The target is a DUF3299 domain-containing protein from Burkholderiales.

Target sequence: MHSPLSPFAPLAARADVVAWSVLTDIKTQIQNRRIVPVYTPAVAALNQKTQRLQGFMVPLGPGEQQRHFLLASVPPTCAFCTPGGPESMVEVRTREPVKYSLNAVVVEGKFHVLQNDPYGLYYRITEAVGVK

Starting nanobody, numbered sequentially along the chain: QVQLQESGGGLVQAGGSLRLSCAASGRTDSIKSMGWFRQAPGTEREFVAAILVIIDGTYYADSVKGRFTISIDKAKNTVYLQMNSLKPEDTAVYYCAASESYVLSLDGPYWGQGTQVTVSS

Predicted structure:
Amino acid sequence: MHSPLSPFAPLAARADVVAWSVLTDIKTQIQNRRIVPVYTPAVAALNQKTQRLQGFMVPLGPGEQQRHFLLASVPPTCAFCTPGGPESMVEVRTREPVKYSLNAVVVEGKFHVLQNDPYGLYYRITEAVGVK
Amino acid sequence: QVQLQESGGGLVQAGGSLRLSCAASGRTDSIKSMGWFRQAPGTEREFVAAILVIIDGTYYADSVKGRFTISIDKAKNTVYLQMNSLKPEDTAVYYCAASESYVLSLDGPYWGQGTQVTVSS
């Protein structure tokens, strides 16, 4: 049992970021033996526009300065947090490196709602920069 | 290029538990998801549970939520399926699957040979 003041508390709400509840409140269906996302109008409206996202970095490569990583809705170190499937993450491709942090980060960039991604990703943010 | 070996299947009474294992070998560095499907006679292979390797994210078919738990030992490249509160309708051949996609679908994964799970009433 860990202290109730653990750094693994859920993300604080921010009016200037897309809520994870918007991204995760989607359905899937089977199409041609593949599981495909069925996006809501709220998610579709985010596509191809500048968005801010808040989440926890999951590196895809070595080093402290990260140009390509996943952003997850829950911290990877939280024993009581179970990340969901692909709807619970966003691939980040940065314009400028973002320093790795165990704390939540905010990134801003062009948001993509993906169709038929070869790696099964639902969401990507490109040309991303760290905010604050 | 990826070989999958399941183990742990067998016969169990309803309400019982089993733990399946699936060891992955070969070129596993590109694998992004692993999990389990099952197939009963006369049916299509159906999704059971998956784990996203890098984030440890898990997702389950509705029929097994709360009863089955998927986990991974990354050092051994081995995925486990803890099956509790087993029901006769869980009777099937269980197949391990591994994919280079974050989505574990019927098309595209590497497959194991399967392990029989039989739940008697």

All structures and binding effects described here are predicted by computation, and none has been measured in a laboratory.

## Variant 1: Ile55→Leu + Asp107→Phe

The binder's Ile55, in CDR2, rests against target Val58, while Asp107 in CDR3 makes a backbone hydrogen bond with target Arg33. With both replaced, predicted affinity decreases sharply, and no reliable bound arrangement emerges. Trading a carboxylate for an aromatic ring beside an arginine may be costly, but the two replacements cannot be judged separately.

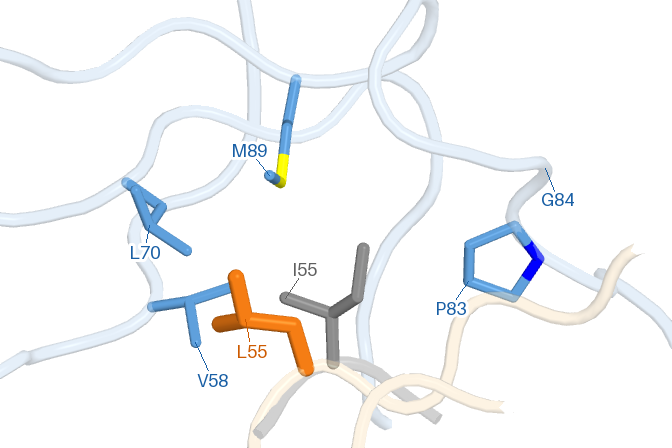
Ile55→Leu overlaid on the starting design's pose near target Val58, Leu70 and Met89, with the old side chain gray, the new one orange and target residues blue. Dashes in these pictures mark polar contacts in a single prediction; the text goes by what most predictions agree on, which may be fewer bonds.

## Variant 2: Ile55→Asn + Leu104→Ile

Ile55 again starts against target Val58, and CDR3's Leu104 only grazes target Ile35. This pair outperforms the starting design in silico and becomes the current lead.

Asn55 lightly brushes target Ala72, Pro83 and Met89, and Ile104 stays marginal. Elsewhere, binder Asp107 swaps its backbone bond to target Arg33 for a salt bridge, Tyr102 loses contact with target Met89, and Ser105 loses a hydrogen bond to target Ile35. The gain may come from the loops resettling, and neither replacement can take sole credit.

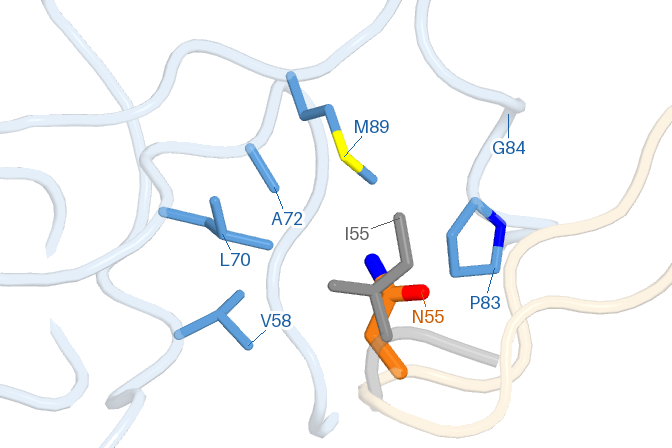
Ile55→Asn with target Val58, Ala72, Pro83 and Met89.

## Variant 3: Tyr59→Leu + Asp107→Glu

CDR2's Tyr59 lies against the target loop at Gly85 and Pro86, and Asp107 forms salt bridges with target Arg33 and Arg34. Predicted binding is much weaker than the current lead's, and the complex cannot be modelled with confidence. Leucine lacks the flat face that suits a glycine-proline surface, and glutamate holds its charge farther out. Either could be responsible.

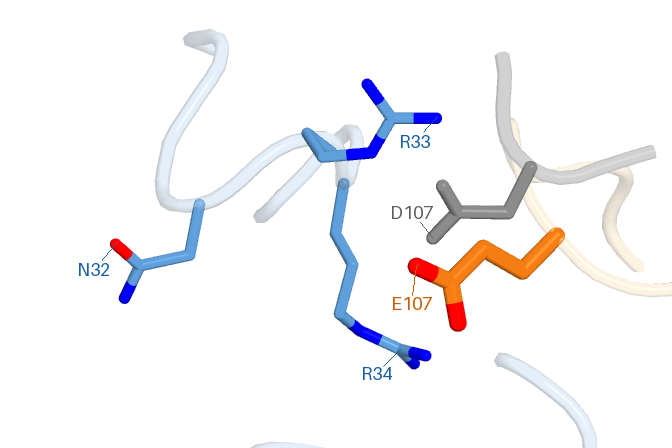
Asp107→Glu with target Asn32, Arg33 and Arg34.

## Variant 4: Ser101→Ala

Ser101 in CDR3 sits against target Tyr119 and hydrogen-bonds to its backbone. Predicted affinity is lower with alanine. Ala101 still touches Tyr119, but the hydrogen bond is gone and binder Val103 loses contact with target Ile35. With this set of neighbors, the hydroxyl may help hold CDR3 in position.

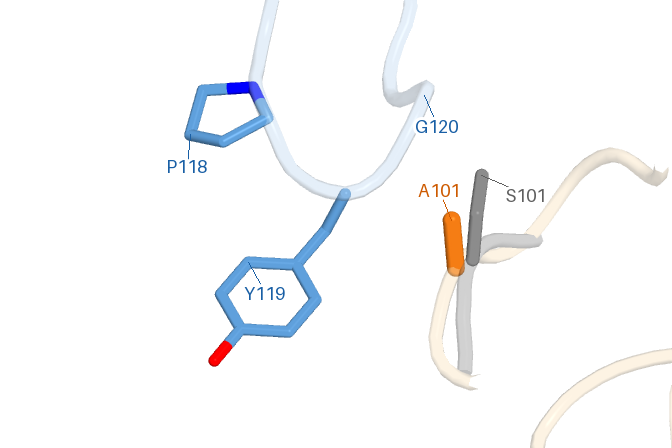
Ser101→Ala with target Pro118, Tyr119 and Gly120.

## Variant 5: Val103→Gln

CDR3's Val103 nestles among target Ile35, Pro86, Gly120 and Tyr122. Predicted affinity increases substantially, making this the current lead.

Gln103 gives up Pro86, keeps Ile35 and Gly120, and hydrogen-bonds to Tyr122. The likely advantage is that glutamine's methylene groups preserve nonpolar contact while its amide reaches a polar partner, which valine's side chain cannot engage.

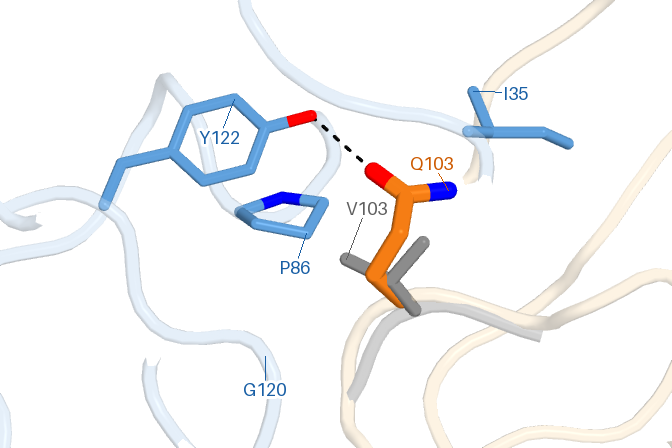
Val103→Gln with target Ile35, Pro86, Gly120 and Tyr122.

## Variant 6: Ser101→Thr

In the current lead, binder Ser101 touches target Tyr119 and hydrogen-bonds to the backbone of both Tyr119 and Gly120. The threonine variant underperforms in silico. Thr101 keeps the Tyr119 contact but makes neither bond despite having a hydroxyl. Its extra methyl group probably fits poorly so close to the target backbone.

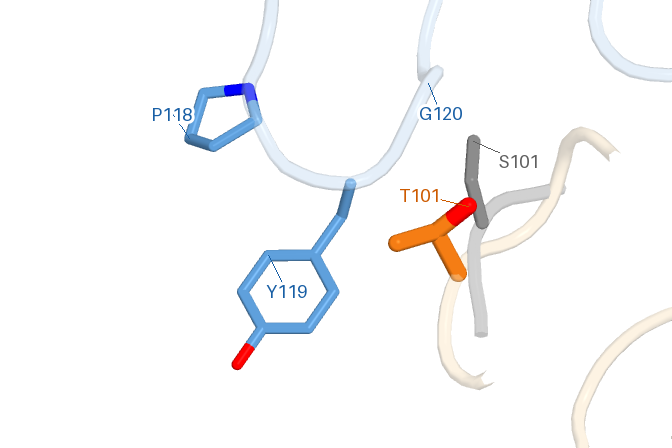
Ser101→Thr with target Pro118, Tyr119 and Gly120.

## Variant 7: Tyr102→Asp

Tyr102 in CDR3 lies against target Leu70, Tyr119 and Leu121, and its backbone hydrogen-bonds to that of Tyr119. Aspartate makes predicted binding far weaker, with no dependable placement on the target. A short, charged side chain presumably cannot cover this hydrophobic patch, and would be costly to bury there.

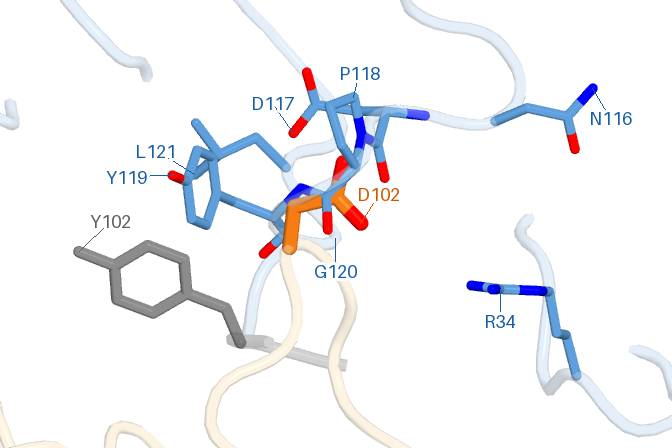
Tyr102→Asp overlaid on the current lead's pose, near target Tyr119, Gly120 and Leu121.

## Variant 8: Asp107→Asn

Binder Asp107 forms a salt bridge with target Arg33. Predicted affinity is essentially unchanged by the neutral amide, and the current lead keeps aspartate.

Asn107 rests against Arg33, hydrogen-bonds to it through both side-chain and backbone interactions, and also bonds to the backbone of target Asn32. These contacts seem to compensate for the salt bridge, suggesting that the charge itself is dispensable.

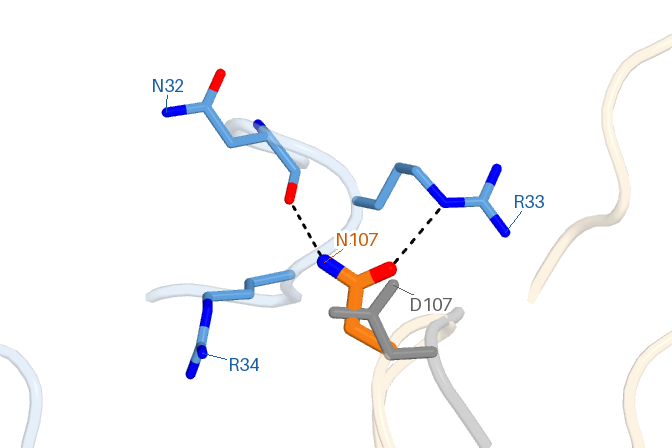
Asp107→Asn with target Asn32, Arg33 and Arg34.

## Variant 9: Lys32→Arg + Gly57→Asn

Lys32 in CDR1 leans on target Tyr119, and Gly57 in CDR2 just skims target Pro83 and Gly84. Together, the replacements bring a large decrease in predicted affinity, and the binding mode becomes uncertain. A side chain at 57 could crowd the target loop or strain CDR2, though the bulkier tip of Arg32 could also be the cause.

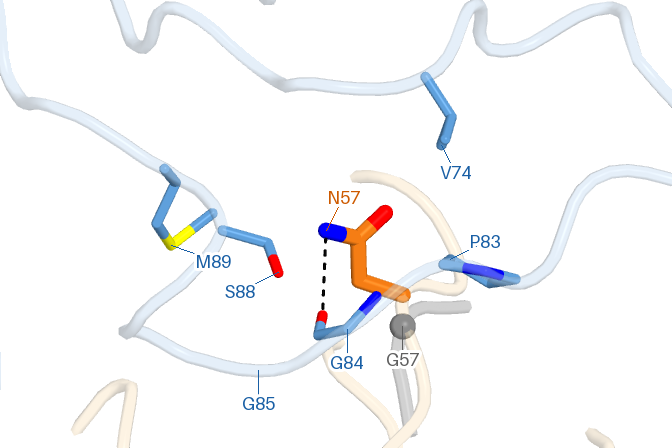
Gly57→Asn with target Pro83, Gly84, Gly85 and Met89.

## Variant 10: Ile54→Met

CDR2's Ile54 sits on target Val58 and Leu70, both in strands. With methionine, predicted affinity is much lower.

Met54 keeps those partners and also reaches target Leu60, while binder Lys32 loses its contact with target Tyr119. The contacts do not readily explain so large a drop. Possibly the compact, branched isoleucine holds its surroundings in shape better than a flexible methionine does.

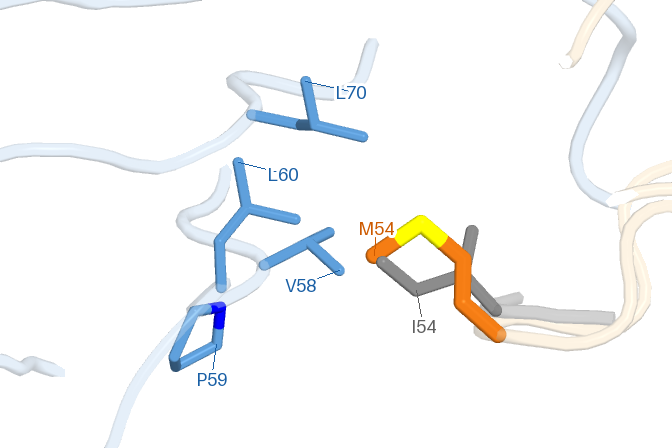
Ile54→Met with target Val58, Pro59, Leu60 and Leu70.

## Variant 11: Gln103→Ser

Binder Gln103 contacts target Ile35 and Gly120 and hydrogen-bonds to Tyr122. Serine underperforms it by a wide margin in silico. Ser103 retains only the Gly120 contact, apparently being too short to reach the others. Polarity alone does not seem to be enough here.

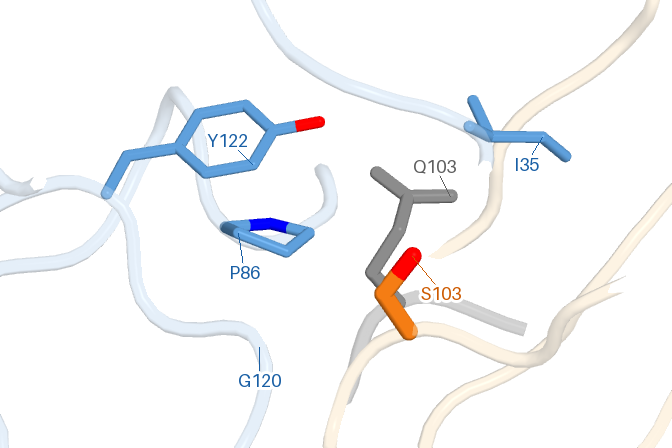
Gln103→Ser with target Ile35, Pro86, Gly120 and Tyr122.

## Variant 12: Gly57→Ser + Leu106→Phe

Binder Gly57 is at the fringe of target Pro83 and Gly84. Leu106 in CDR3 lies along target Arg33 and hydrogen-bonds to it through its own backbone. Predicted binding is far weaker, and no convincing complex is found. Both variants that replace Gly57 fare badly, hinting that glycine matters, but each carries another replacement. Here the rigid phenylalanine ring might disturb the pairing with Arg33.

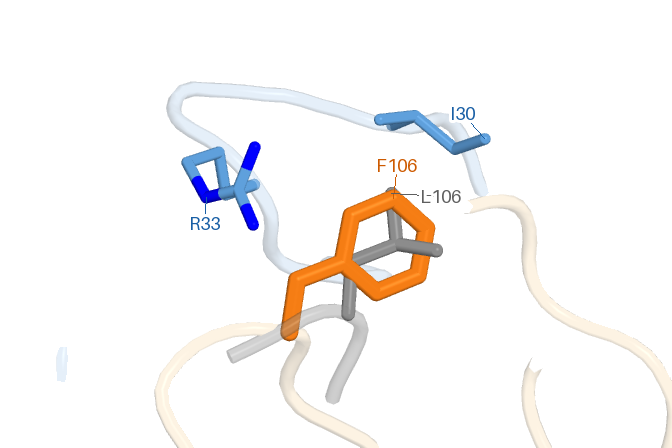
Leu106→Phe with target Ile30 and Arg33.

## Variant 13: Ser101→Tyr

Binder Ser101 touches target Tyr119 and bonds to the backbone at Tyr119 and Gly120. Predicted affinity decreases steeply with tyrosine. Tyr101 contacts target Pro118 and Tyr119, but the hydrogen bonds disappear and binder Lys32 no longer reaches Tyr119. As with threonine, added bulk seems to be the problem.

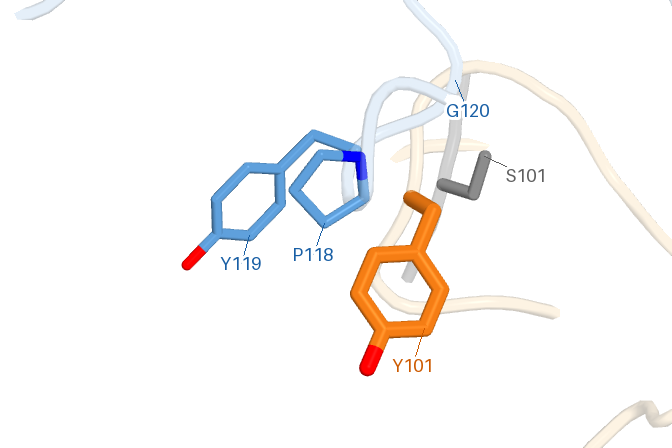
Ser101→Tyr with target Pro118, Tyr119 and Gly120.

## Variant 14: Tyr102→Glu

Binder Tyr102 covers the patch formed by target Leu70, Tyr119 and Leu121. The glutamate variant has much lower predicted affinity and no trustworthy docked structure. Although longer than aspartate, glutamate would still remove the ring and put a charge among leucines, which probably explains the similar outcome.

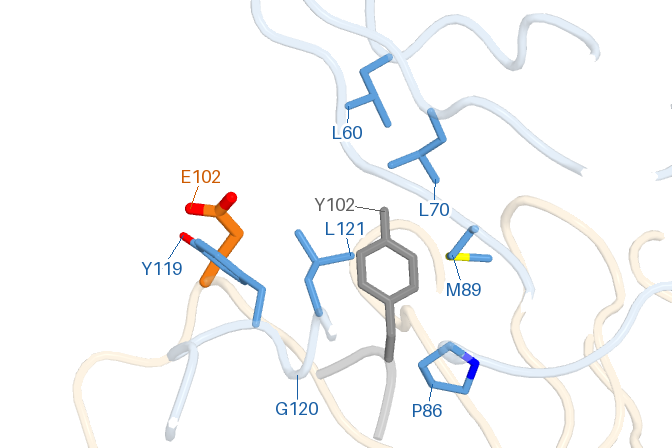
Tyr102→Glu overlaid on the current lead's pose, near target Leu70, Tyr119 and Leu121.

## Variant 15: Gln103→Trp

Binder Gln103 fits against target Ile35 and Gly120 while bonding to Tyr122. With tryptophan, predicted binding is drastically weaker, and the nanobody's position is left unresolved. The indole is probably too broad and rigid for a space that accommodates valine or a slender glutamine.

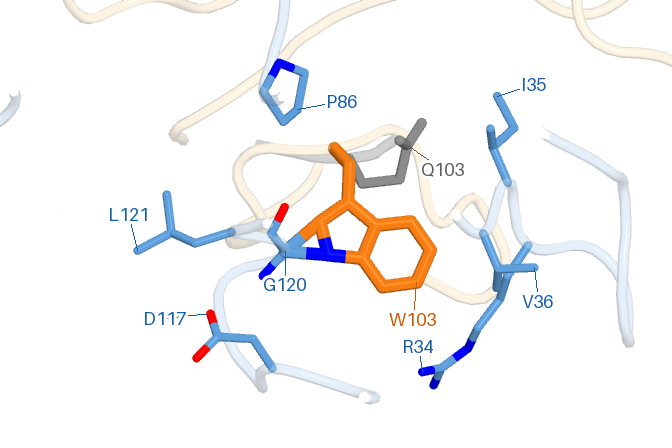
Gln103→Trp with target Ile35, Pro86, Gly120 and Leu121.

## Variant 16: Tyr102→His

Here histidine takes the place of the binder tyrosine that contacts target Leu70, Tyr119 and Leu121. The variant underperforms badly in silico, without a well-defined bound structure. Histidine is aromatic but smaller and more polar, so the patch appears to need a large, mostly nonpolar ring.

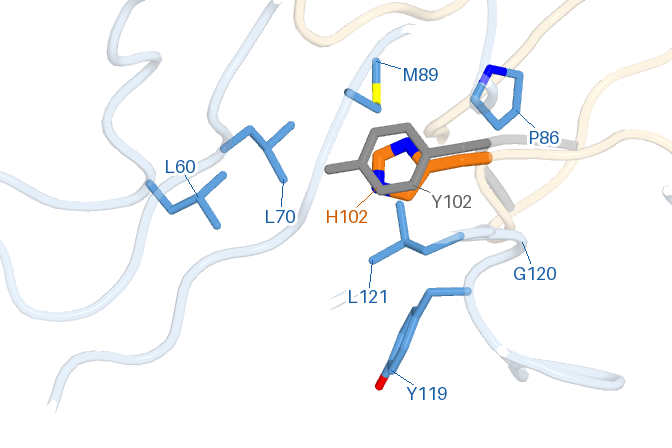
Tyr102→His with target Leu70, Met89, Tyr119 and Leu121.

## Variant 17: Ser101→Ala

This repeats the replacement of variant 4, now with glutamine at binder position 103, where Ser101 bonds to the backbone of target Tyr119 and Gly120. Predicted affinity increases, and the variant becomes the current lead.

Ala101 keeps only its contact with Tyr119. Farther along CDR3, Ser105 regains its hydrogen bond to the backbone of target Ile35 and Asp107 regains its backbone bond with target Arg33, while Leu106 loses part of its hydrogen bonding to Arg33. The backgrounds of the two alanine variants differ only at 103. Perhaps Gln103 anchors the loop well enough that dropping the hydroxyl lets it settle more favorably.

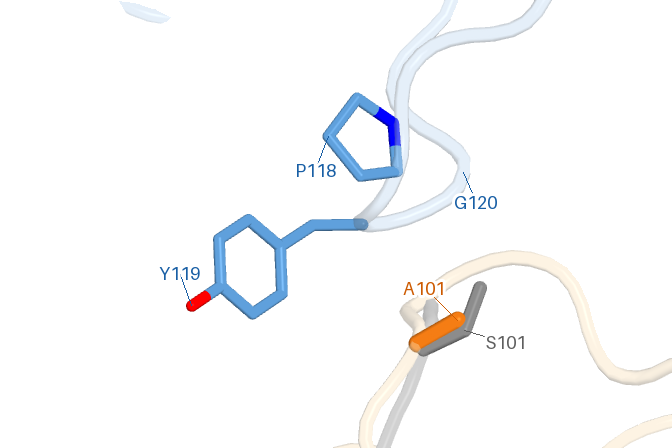
Ser101→Ala with target Pro118, Tyr119 and Gly120.

## Variant 18: Ser105→Asn

CDR3's Ser105 touches target Arg34 and hydrogen-bonds to the backbone of Ile35. Predicted binding is weaker with asparagine, so serine stays.

Asn105 keeps both interactions, and binder Asp107 gains a salt bridge with target Arg34. However, Asp107 no longer rests against target Arg33, and the binder's framework Phe37 loses contact with target Ile35. The larger side chain may shift the fit enough to outweigh the new charge pair.

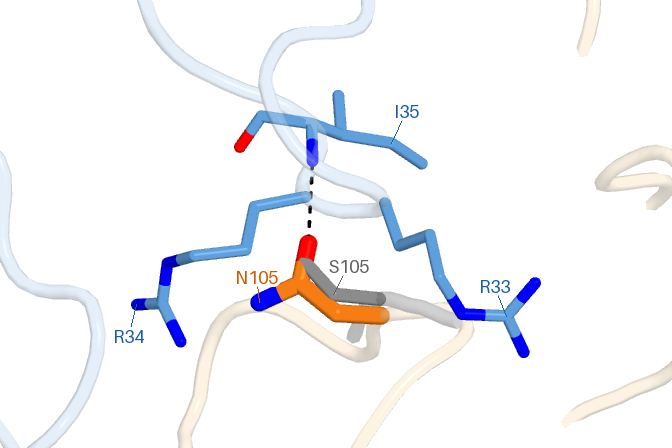
Ser105→Asn with target Arg33, Arg34 and Ile35.

## What the target asks of a binder

The best design overall is variant 17, carrying Ile55→Asn + Ser101→Ala + Val103→Gln + Leu104→Ile. Its predicted affinity is far higher than the starting design's, and its interface is modelled with confidence.

Final sequence: QVQLQESGGGLVQAGGSLRLSCAASGRTDSIKSMGWFRQAPGTEREFVAAILVINDGTYYADSVKGRFTISIDKAKNTVYLQMNSLKPEDTAVYYCAASEAYQISLDGPYWGQGTQVTVSS

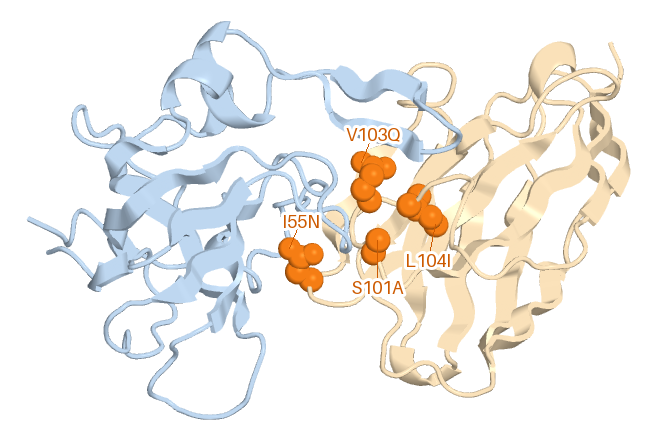
The whole final complex, with the target pale blue, the binder pale orange and the side chains that differ from the start as orange spheres.

The predictions favor a CDR3 that fits closely against the target's Tyr119–Tyr122 loop. Binder position 102 needs a large, mostly nonpolar ring, here tyrosine, on target Leu70, Tyr119 and Leu121. Position 103 does best with glutamine, which touches target Ile35 and hydrogen-bonds to Tyr122. Position 101 should stay small, with alanine preferred alongside Gln103 and serine alongside Val103.

The rest of CDR3 follows target Arg33 to Ile35, relying heavily on backbone hydrogen bonds. Serine is favored at 105, Leu106 lies along Arg33, and 107 accepts aspartate or asparagine.

In CDR2, isoleucine is favored at 54, against target Val58, Leu60 and Leu70. Binder Leu52, Thr58 and Tyr59 engage the target from Pro83 to Met89, Lys32 meets target Tyr119, and framework Phe37 and Phe47 cover target Ile35. None of these supporting residues was replaced on its own, and the same caution applies to Gly57 and Leu106.

The predictions argue against charged or smaller polar residues at 102, bulk at 101, and very short or very large side chains at 103. An added contact is no guarantee of higher predicted affinity, especially when a neighboring residue loses its own.